# Antibody Fv variants against an S4 domain-containing protein

The binder covers a face of β-strands and an adjoining loop near the C-terminus of an RNA-binding S4 domain-containing protein from a Rhodobiaceae bacterium. The face mixes basic and small nonpolar side chains, and the loop offers both acidic and hydrophobic ones.

Target sequence: MLTTTDALAETISAQRVDLWLWHARFAPTRTRASAFVREGRVRINKVKAKRASALVRIGDVITFASPRDVRVIRVEAISDRRLGAPAAAELYTEVGESIPQHN

Starting Fv: VH: QVQLVQSGAEVKKPGSSVKVSCKASGYTSDFDLINWVRQAPGQGLEWMGRVLPLFDVTDYAEKFKKRVTITADKSTSTAYMELSSLRSEDTAVYYCARRDIEYDEEEYWGQGTLVTVSS VL: EIVLTQSPDFQSVTPKEKVTITCSANSAVNNVYWYQQKPDQSPKLWVHGTSNLASGVPSRFSGSGSGTDFTLTINSLEAEDAATYYCHHRSRSPLTFGGGTKVEIK

Predicted starting complex, target first:
């Protein structure tokens, strides 16, 4: 029998990448997160996300090229809302180092 | 399995430039992160910089920033490191190292290129 | 710049004895990576993510630590383990190495 916590985890099994990026605070707004996808800045498991509606699931690896840096992160959890910074950091882990975008 | 082959040893005069190549054979991808590391004779390892061809991003150690250029040619699977204004203290073995940015368990190193700067 | 200080610089150790190499950072790092280098050879990734052995690395090796203090341990030294070991971080640029620890068979 599933516990209440297990049932909630099963309810949120996949999420649009634009929503996830916004909820995890990789973008300041959902509109900006969607734009990042359309600009070709987002890959899910090495595959370029063609649409902002592309789904991410727990365990997926996202490569994200923000204006400041390139991030490689693994999805650890999915939230139904945008979180504050400490909680947002719990939605992912860094797979590798961030790479600054400068010179 | 990936193999990295670097260009041959070079002897250079102070003030000149050197460009070392690093060609990958076998499976490679745009997700490869390529680092350049040097080692002076009898000394430790010194990180110089890196390139991520996927997004055309470079990052240099401040010590080398004004003298080093790191590039990659995706079509030939070859990375390059150019160091200008050479000095005797730049005498070292120069290594390229390559790994998948999404996978930190495995890393491939070139055989090294000895650059000797003789005054 | 994050500076990694390795200790000791050099160890001469009797076979089958334990080797401990420390790596101390002047500010916190996410992870440390260990490399083995033998004379006239390229470095080889030995431990990744602080504690995970690279492919083909014998189980007598282990890595541990967090924050600023990290350790590479060889439980029972074998002849083929004689090499120089470097710690390395990738937390922020520049991606520096420790000064190295040379391990010899006594």
């Amino acid at each position: 029998m599933l516990t209440t916590t297990d049932a909630l985890a099963e309810t949120i099994s996949a999420q649009r990448v634009d929503l996830w990026l916004w909820h995890a605070r990789f973008a300041p707004t959902r509109t900006r997160a969607s734009a990042f996808v359309r600009e070709g800045r987002v890959r899910i498991n090495k595959v370029k996300a063609k649409r902002a509606s592309a789904l991410v699931r727990i365990g997926d690896v996202i490569t994200f090229a923000s204006p400041r840096d390139v991030r490689v992160i693994r999805v650890e959890a999915i939230s139904d809302r945008r979180l504050g910074a400490p909680a947002a950091a719990e939605l992912y882990t860094e797979v590798g180092e961030s790479i600054p975008q400068h010179n | 399995q990936v193999q990295l082959v670097q260009s041959g040893a070079e002897v250079k005069k102070p003030g000149s430039s050197v460009k070392v190549s690093c060609k990958a054979s076998g499976y490679t991808s745009d997700f490869d992160l390529i680092n350049w590391v040097r080692q002076a004779p009898g000394q430790g390892l010194e990180w110089m910089g890196r390139v991520l061809p996927l997004f055309d991003v470079t990052d240099y150690a401040e010590k080398f920033k004004k003298r080093v250029t790191i590039t990659a040619d995706k079509s030939t699977s070859t990375a390059y490191m150019e160091l200008s204004s050479l000095r005797s203290e730049d005498t070292a073995v120069y290594y390229c190292a390559r790994r998948d940015i999404e996978y930190d368990e495995e890393e491939y190193w070139g055989q090294g290129t000895l650059v000797t700067v003789s005054s | 710049e994050i500076v990694l200080t390795q200790s000791p610089d050099f160890q001469s150790v009797t076979p089958k004895e334990k080797v401990t190499i420390t790596c101390s950072a002047n500010s916190a790092v996410n992870n440390v990576y260990w490399y083995q280098q033998k004379p006239d050879q390229s470095p080889k990734l030995w431990v990744h993510g602080t504690s995970n052995l690279a492919s083909g690395v014998p189980s007598r090796f282990s890595g541990s630590g967090s924050g600023t203090d990290f350790t590479l341990t060889i439980n029972s030294l074998e002849a083929e383990d004689a090499a120089t070991y470097y710690c390395h971080h990738r937390s922020r640029s520049p991606l520096t190495f420790g000064g190295g620890t040379k391990v010899e068979i006594k």

Every binding outcome here rests on computed assessments of modelled structures, and nothing is measured. Numbering runs sequentially along each chain. Binder residues are marked heavy or light, and unmarked residues belong to the target. Each variant is built on and compared with the template, the best design up to that point.

## Contacts along the target's C-terminal loop

The first variant combines heavy I to V at position 101 with light R to F at position 90. In the starting design, these CDR3 residues rest on V72 and E97, respectively. Predicted binding is essentially unchanged, and neither replacement is kept. In a shifted pose, heavy V101 contacts V70 and V72 and forms a backbone hydrogen bond with E97, while light F90 still lies against E97. Gains elsewhere may offset losses such as the contact between heavy L52 and I99.

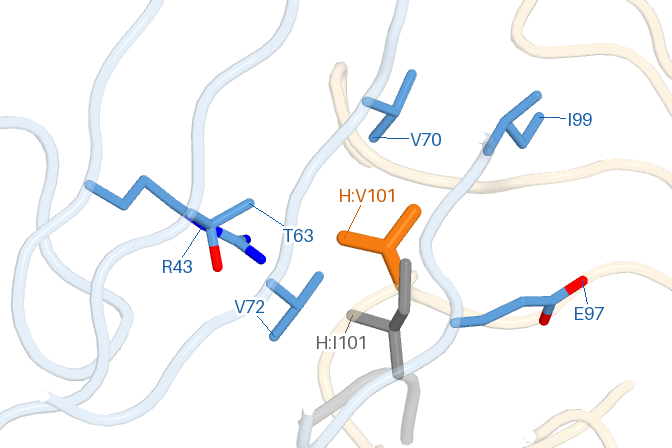
Heavy I to V at position 101 near V70, V72 and E97, with the old side chain gray, the new one orange and target residues blue. Only one of the repeated predictions is pictured each time, with dashes for its possible hydrogen bonds; only those that persist from model to model count as bonds in the text.

Heavy V57, in CDR2, lies against Q101. The replacement V to T at position 57 is predicted to stabilize the complex, and this variant becomes the template. Threonine retains the contact, adds a hydrogen bond to Q101 and also touches I99. It probably suits the site because it keeps valine's branched shape while offering a hydroxyl to the glutamine.

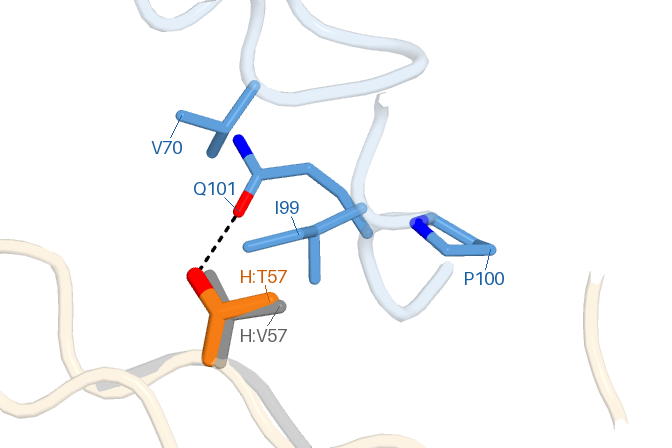
Heavy V to T at position 57, with I99, P100 and Q101.

Heavy I to V at position 101 and light R to F at position 90 are now applied to this template, where the original residues again touch V72 and E97. Predicted binding is much weaker, so the template stands. The model finds no reliable pose, leaving no contacts to explain the difference from the earlier result. A pair that is neutral in one background need not be neutral in another.

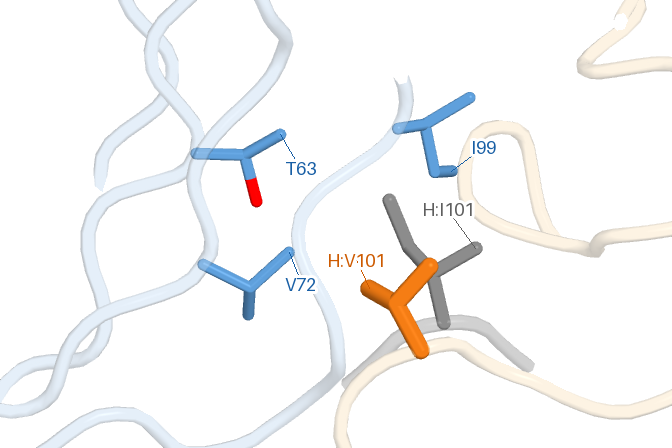
Heavy I to V at position 101, overlaid on the template's pose beside T63, V72 and I99.

In heavy CDR1, L to T at position 33 replaces a side chain that sits against I99. The predicted effect is negative, and leucine is retained. Threonine only grazes E97 and I99, and as the pose moves, heavy L52 loses I99 and heavy F55 loses V70. The shorter, more polar residue seems to cover the isoleucine less well.

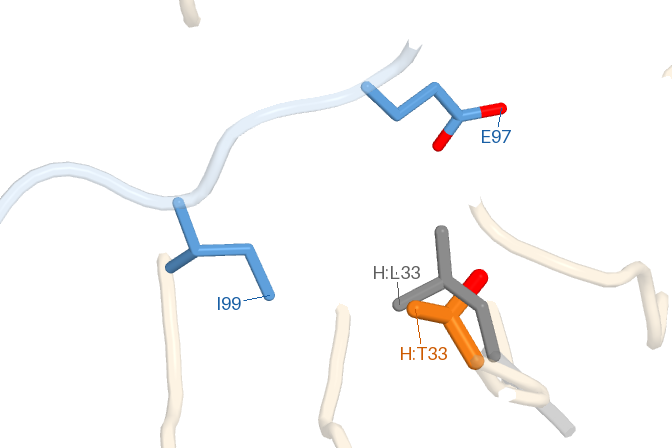
Heavy L to T at position 33 near E97 and I99, with the template overlaid on the variant's pose.

## Contacts with R43, K46 and E97

Heavy L54, in CDR2, leans on the strand residue R43. With L to N at position 54, the Fv is expected to be a much weaker binder, and the replacement is dropped. No dependable pose emerges. One possibility is that leucine's nonpolar surface suits the aliphatic stem of the arginine better than an amide does.

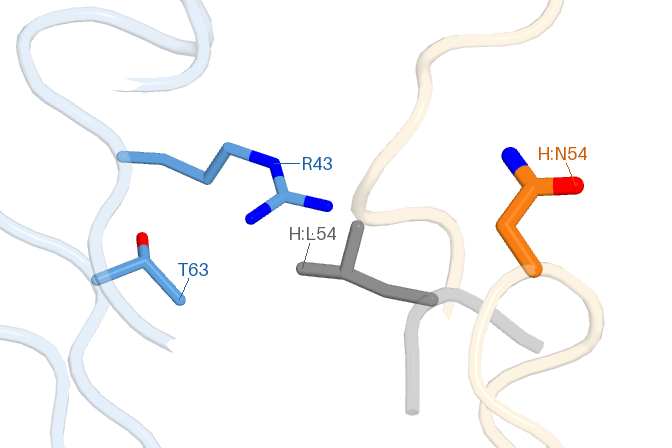
Heavy L to N at position 54, overlaid on the template's pose near R43 and T63.

Another variant pairs heavy D to E at position 100 with light R to Y at position 90. The aspartate forms a salt bridge with K46, and the arginine contacts E97. Together the replacements are predicted to impair binding severely, and both are discarded. Heavy E100 still pairs with K46 and light Y90 still touches E97, but the pose changes. Heavy R50 loses its salt bridge with E97, and both it and heavy L52 leave I99, which may account for the decline.

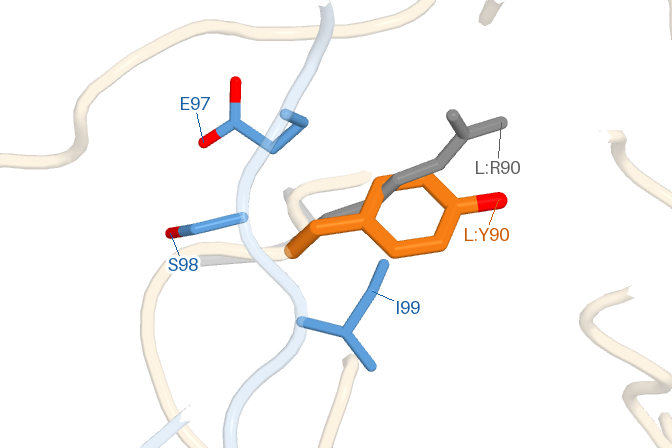
Light R to Y at position 90 near E97, S98 and I99, with the template overlaid on the variant's pose.

Light R to Y at position 90 is also tested alone, again replacing the arginine beside E97. Predicted binding is weaker, though by less than with the pair, and the template is unchanged. Tyrosine touches E97, but the pose shifts and heavy R50 and heavy L52 lose the same contacts. The light replacement is thus enough to disturb the modelled grip on the loop, perhaps by removing a positive charge near the glutamate. The longer acid at heavy 100 appears to add a cost of its own.

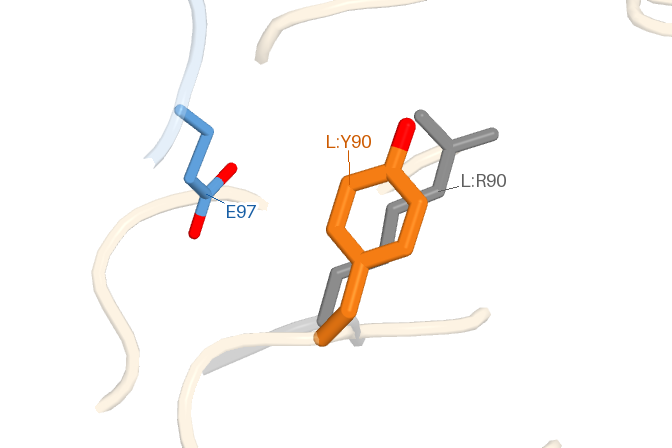
Light R to Y at position 90 beside E97, with the template overlaid on the variant's pose.

## Light CDR1 and the heavy loops over the strands

Heavy Y to D at position 103 is combined with light N to R at position 30. Neither original residue makes a consistent contact with the target. Predicted binding is much stronger, and both replacements enter the template. Heavy D103 has no persistent partner in this model, light R30 brushes E94, G96 and E97, and heavy I101 gains a contact with I99. These modest changes hardly explain so large an effect. Charge complementarity is plausible, with arginine near the glutamates and aspartate on the loop facing K46, but neither replacement can be credited separately.

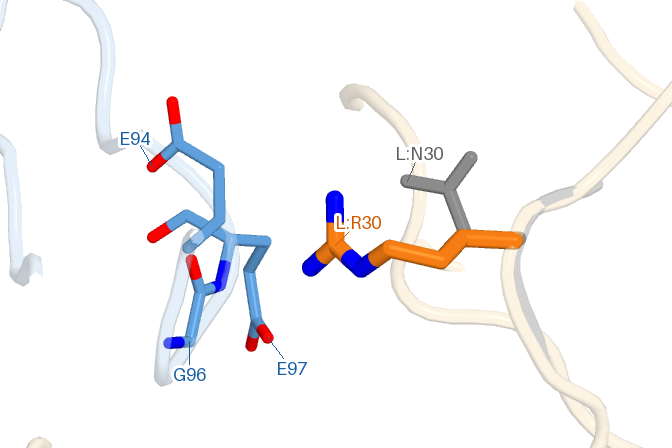
Light N to R at position 30, with E94, G96 and E97.

The next variant carries heavy L to A at position 54 and heavy E to R at position 102. The leucine contacts R43, while the glutamate lies against K46, V61 and V72 and hydrogen-bonds to T63. The predicted effect is strongly negative, and neither is adopted. The model cannot place this binder with confidence. Lost packing at heavy 54, repulsion between the new arginine and K46, or both could be responsible.

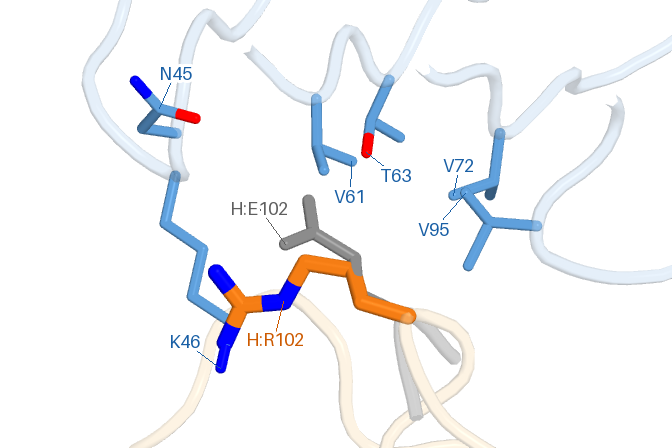
Heavy E to R at position 102, overlaid on the template's pose among K46, V61, T63 and V72.

Heavy E to V at position 102 replaces the same glutamate, with its contacts to K46, V61, T63 and V72. This is predicted to improve binding, and the variant becomes the template. Valine rests on K46 and V72, giving up the hydrogen bond to T63. Nearby, heavy I101 gains a backbone hydrogen bond with E97, and heavy F55 and heavy D59 reach R43 and I99, respectively. A nonpolar residue probably fits the valine-rich patch better than a partly buried carboxylate.

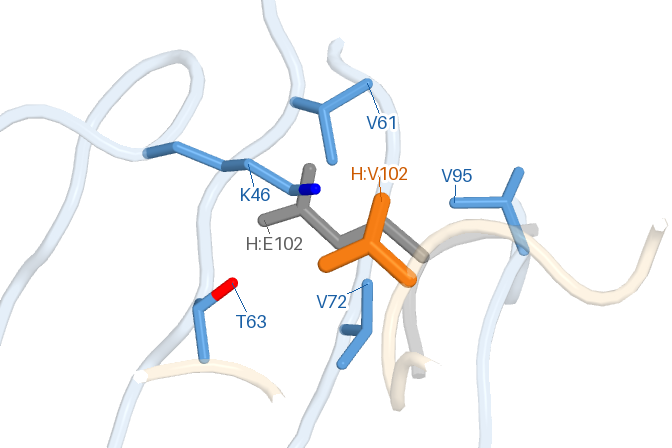
Heavy E to V at position 102, with K46, V61, T63 and V72.

## Center and rim of the interface

Heavy F to Q at position 31 accompanies heavy I to T at position 101. The phenylalanine covers R43, K46 and T63, while the isoleucine touches V72, E97 and I99 and bonds to E97 through its backbone. The pair is predicted to destabilize the complex greatly and is not carried forward. Heavy Q31 still lies on R43 and K46 and hydrogen-bonds to T63, but heavy T101 only skims V72 and G96 and lacks the backbone bond. Reduced nonpolar packing is a likely cause, although the two contributions cannot be separated.

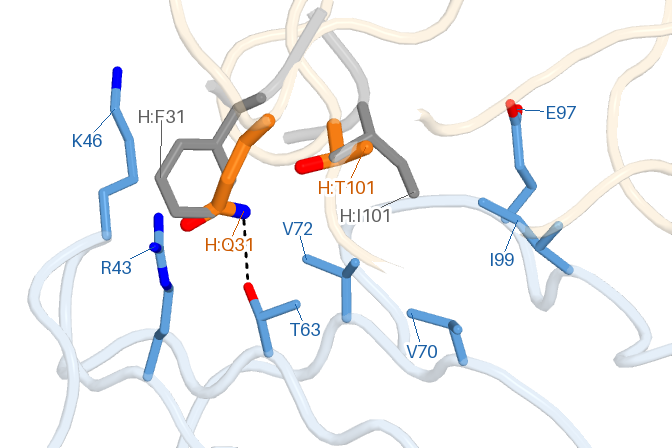
Heavy F to Q at position 31 and I to T at position 101, with R43, K46, T63, V72, E97 and I99.

Light R92, in CDR3, has no regular contact with the target. Reversing its charge, R to E at position 92, leaves predicted binding about the same, and the template keeps arginine. The glutamate also finds no steady partner, so this position seems too remote for its charge to matter much.

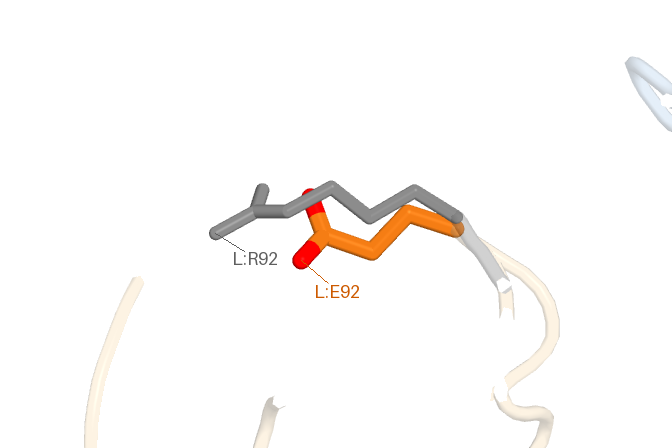
Light R to E at position 92, with no target residue close enough to be drawn.

In heavy CDR3, R to M at position 99 replaces a residue that lies along E97 and forms a salt bridge with it. The variant is expected to be a far weaker binder and is set aside. Methionine makes no lasting target contact. Heavy R50 also loses its bonds to E97 and the backbone of S98, and heavy L52 leaves I99. The arginine's charge probably helps hold the target loop in place for its neighbors.

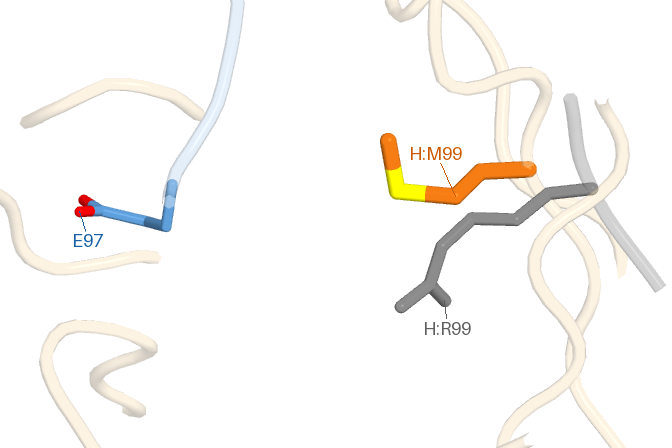
Heavy R to M at position 99, with E97.

Heavy L33 touches E97 and I99 only lightly in the current template. With L to Y at position 33, predicted binding is much weaker, and leucine stays. Tyrosine presses against E97, while heavy R50 loses its hydrogen bond to S98 and heavy L52 loses I99. The ring may crowd the loop. Taken with the threonine result, this suggests a site suited to a medium-sized nonpolar residue.

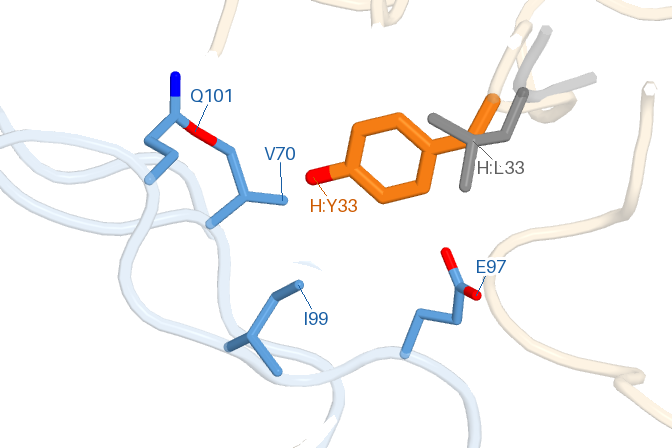
Heavy L to Y at position 33, with V70, E97, I99 and Q101.

Heavy V to W at position 102 enlarges a residue that rests on K46 and V72. The predicted effect is roughly neutral, and valine remains. Tryptophan keeps those contacts and extends to N45 and V61, but heavy D103 loses a salt bridge that it makes with K46 in the template. The site appears to have room for bulk, with gains and losses cancelling.

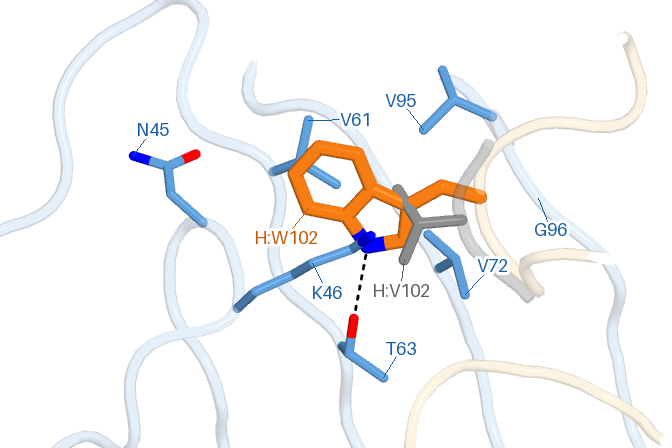
Heavy V to W at position 102, with N45, K46, V61 and V72.

## The resulting design

The best design carries heavy T57, heavy V102, heavy D103 and light R30. Its predicted binding is much stronger than that of the starting Fv, and its interface is modelled with confidence. In this model, light R30 lies against E94 and V95 and hydrogen-bonds to the backbone of G96.

Resulting Fv: VH: QVQLVQSGAEVKKPGSSVKVSCKASGYTSDFDLINWVRQAPGQGLEWMGRVLPLFDTTDYAEKFKKRVTITADKSTSTAYMELSSLRSEDTAVYYCARRDIVDDEEEYWGQGTLVTVSS VL: EIVLTQSPDFQSVTPKEKVTITCSANSAVRNVYWYQQKPDQSPKLWVHGTSNLASGVPSRFSGSGSGTDFTLTINSLEAEDAATYYCHHRSRSPLTFGGGTKVEIK

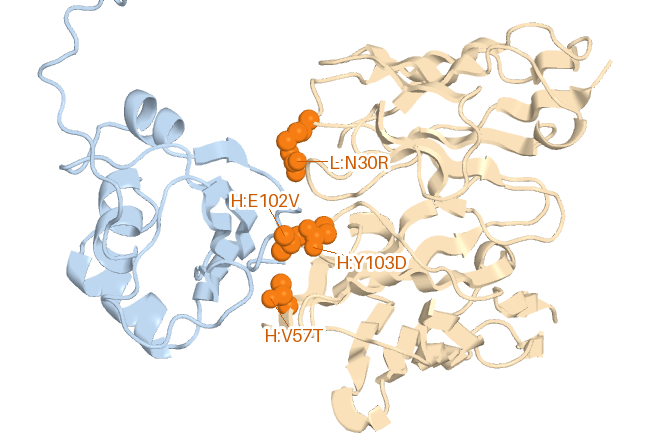
The whole final complex, with the target pale blue, the binder pale orange and side chains that differ from the start as orange spheres.

## What the target wants from a binder

The predictions favor positive charge around E97, supplied by heavy R50, heavy R99 and light R90, with light R30 nearby. They favor short acidic side chains toward K46, as at heavy 100 and 103, although the latter is tested only together with light R30.

Elsewhere, the preferred side chains are mostly nonpolar. Heavy F31 and heavy F55 cover the strand face, heavy I101 spans V72 and I99, heavy L52 rests on I99, and heavy 102 accepts either valine or tryptophan. A small hydroxyl-bearing residue at heavy 57 suits Q101. Leucine is preferred over the alternatives tried at heavy 33 and 54, even though neither position is a major contact in the final model.

The models argue against removing the charge at heavy 99, placing aromatic rings at heavy 33 or light 90, and making the nonpolar contacts more polar at heavy 54 or at heavy 31 and 101 together. Several replacements that keep a local contact still lower predicted binding as neighboring residues lose hold of E97 or I99, so the predictions favor preserving that grip as a whole.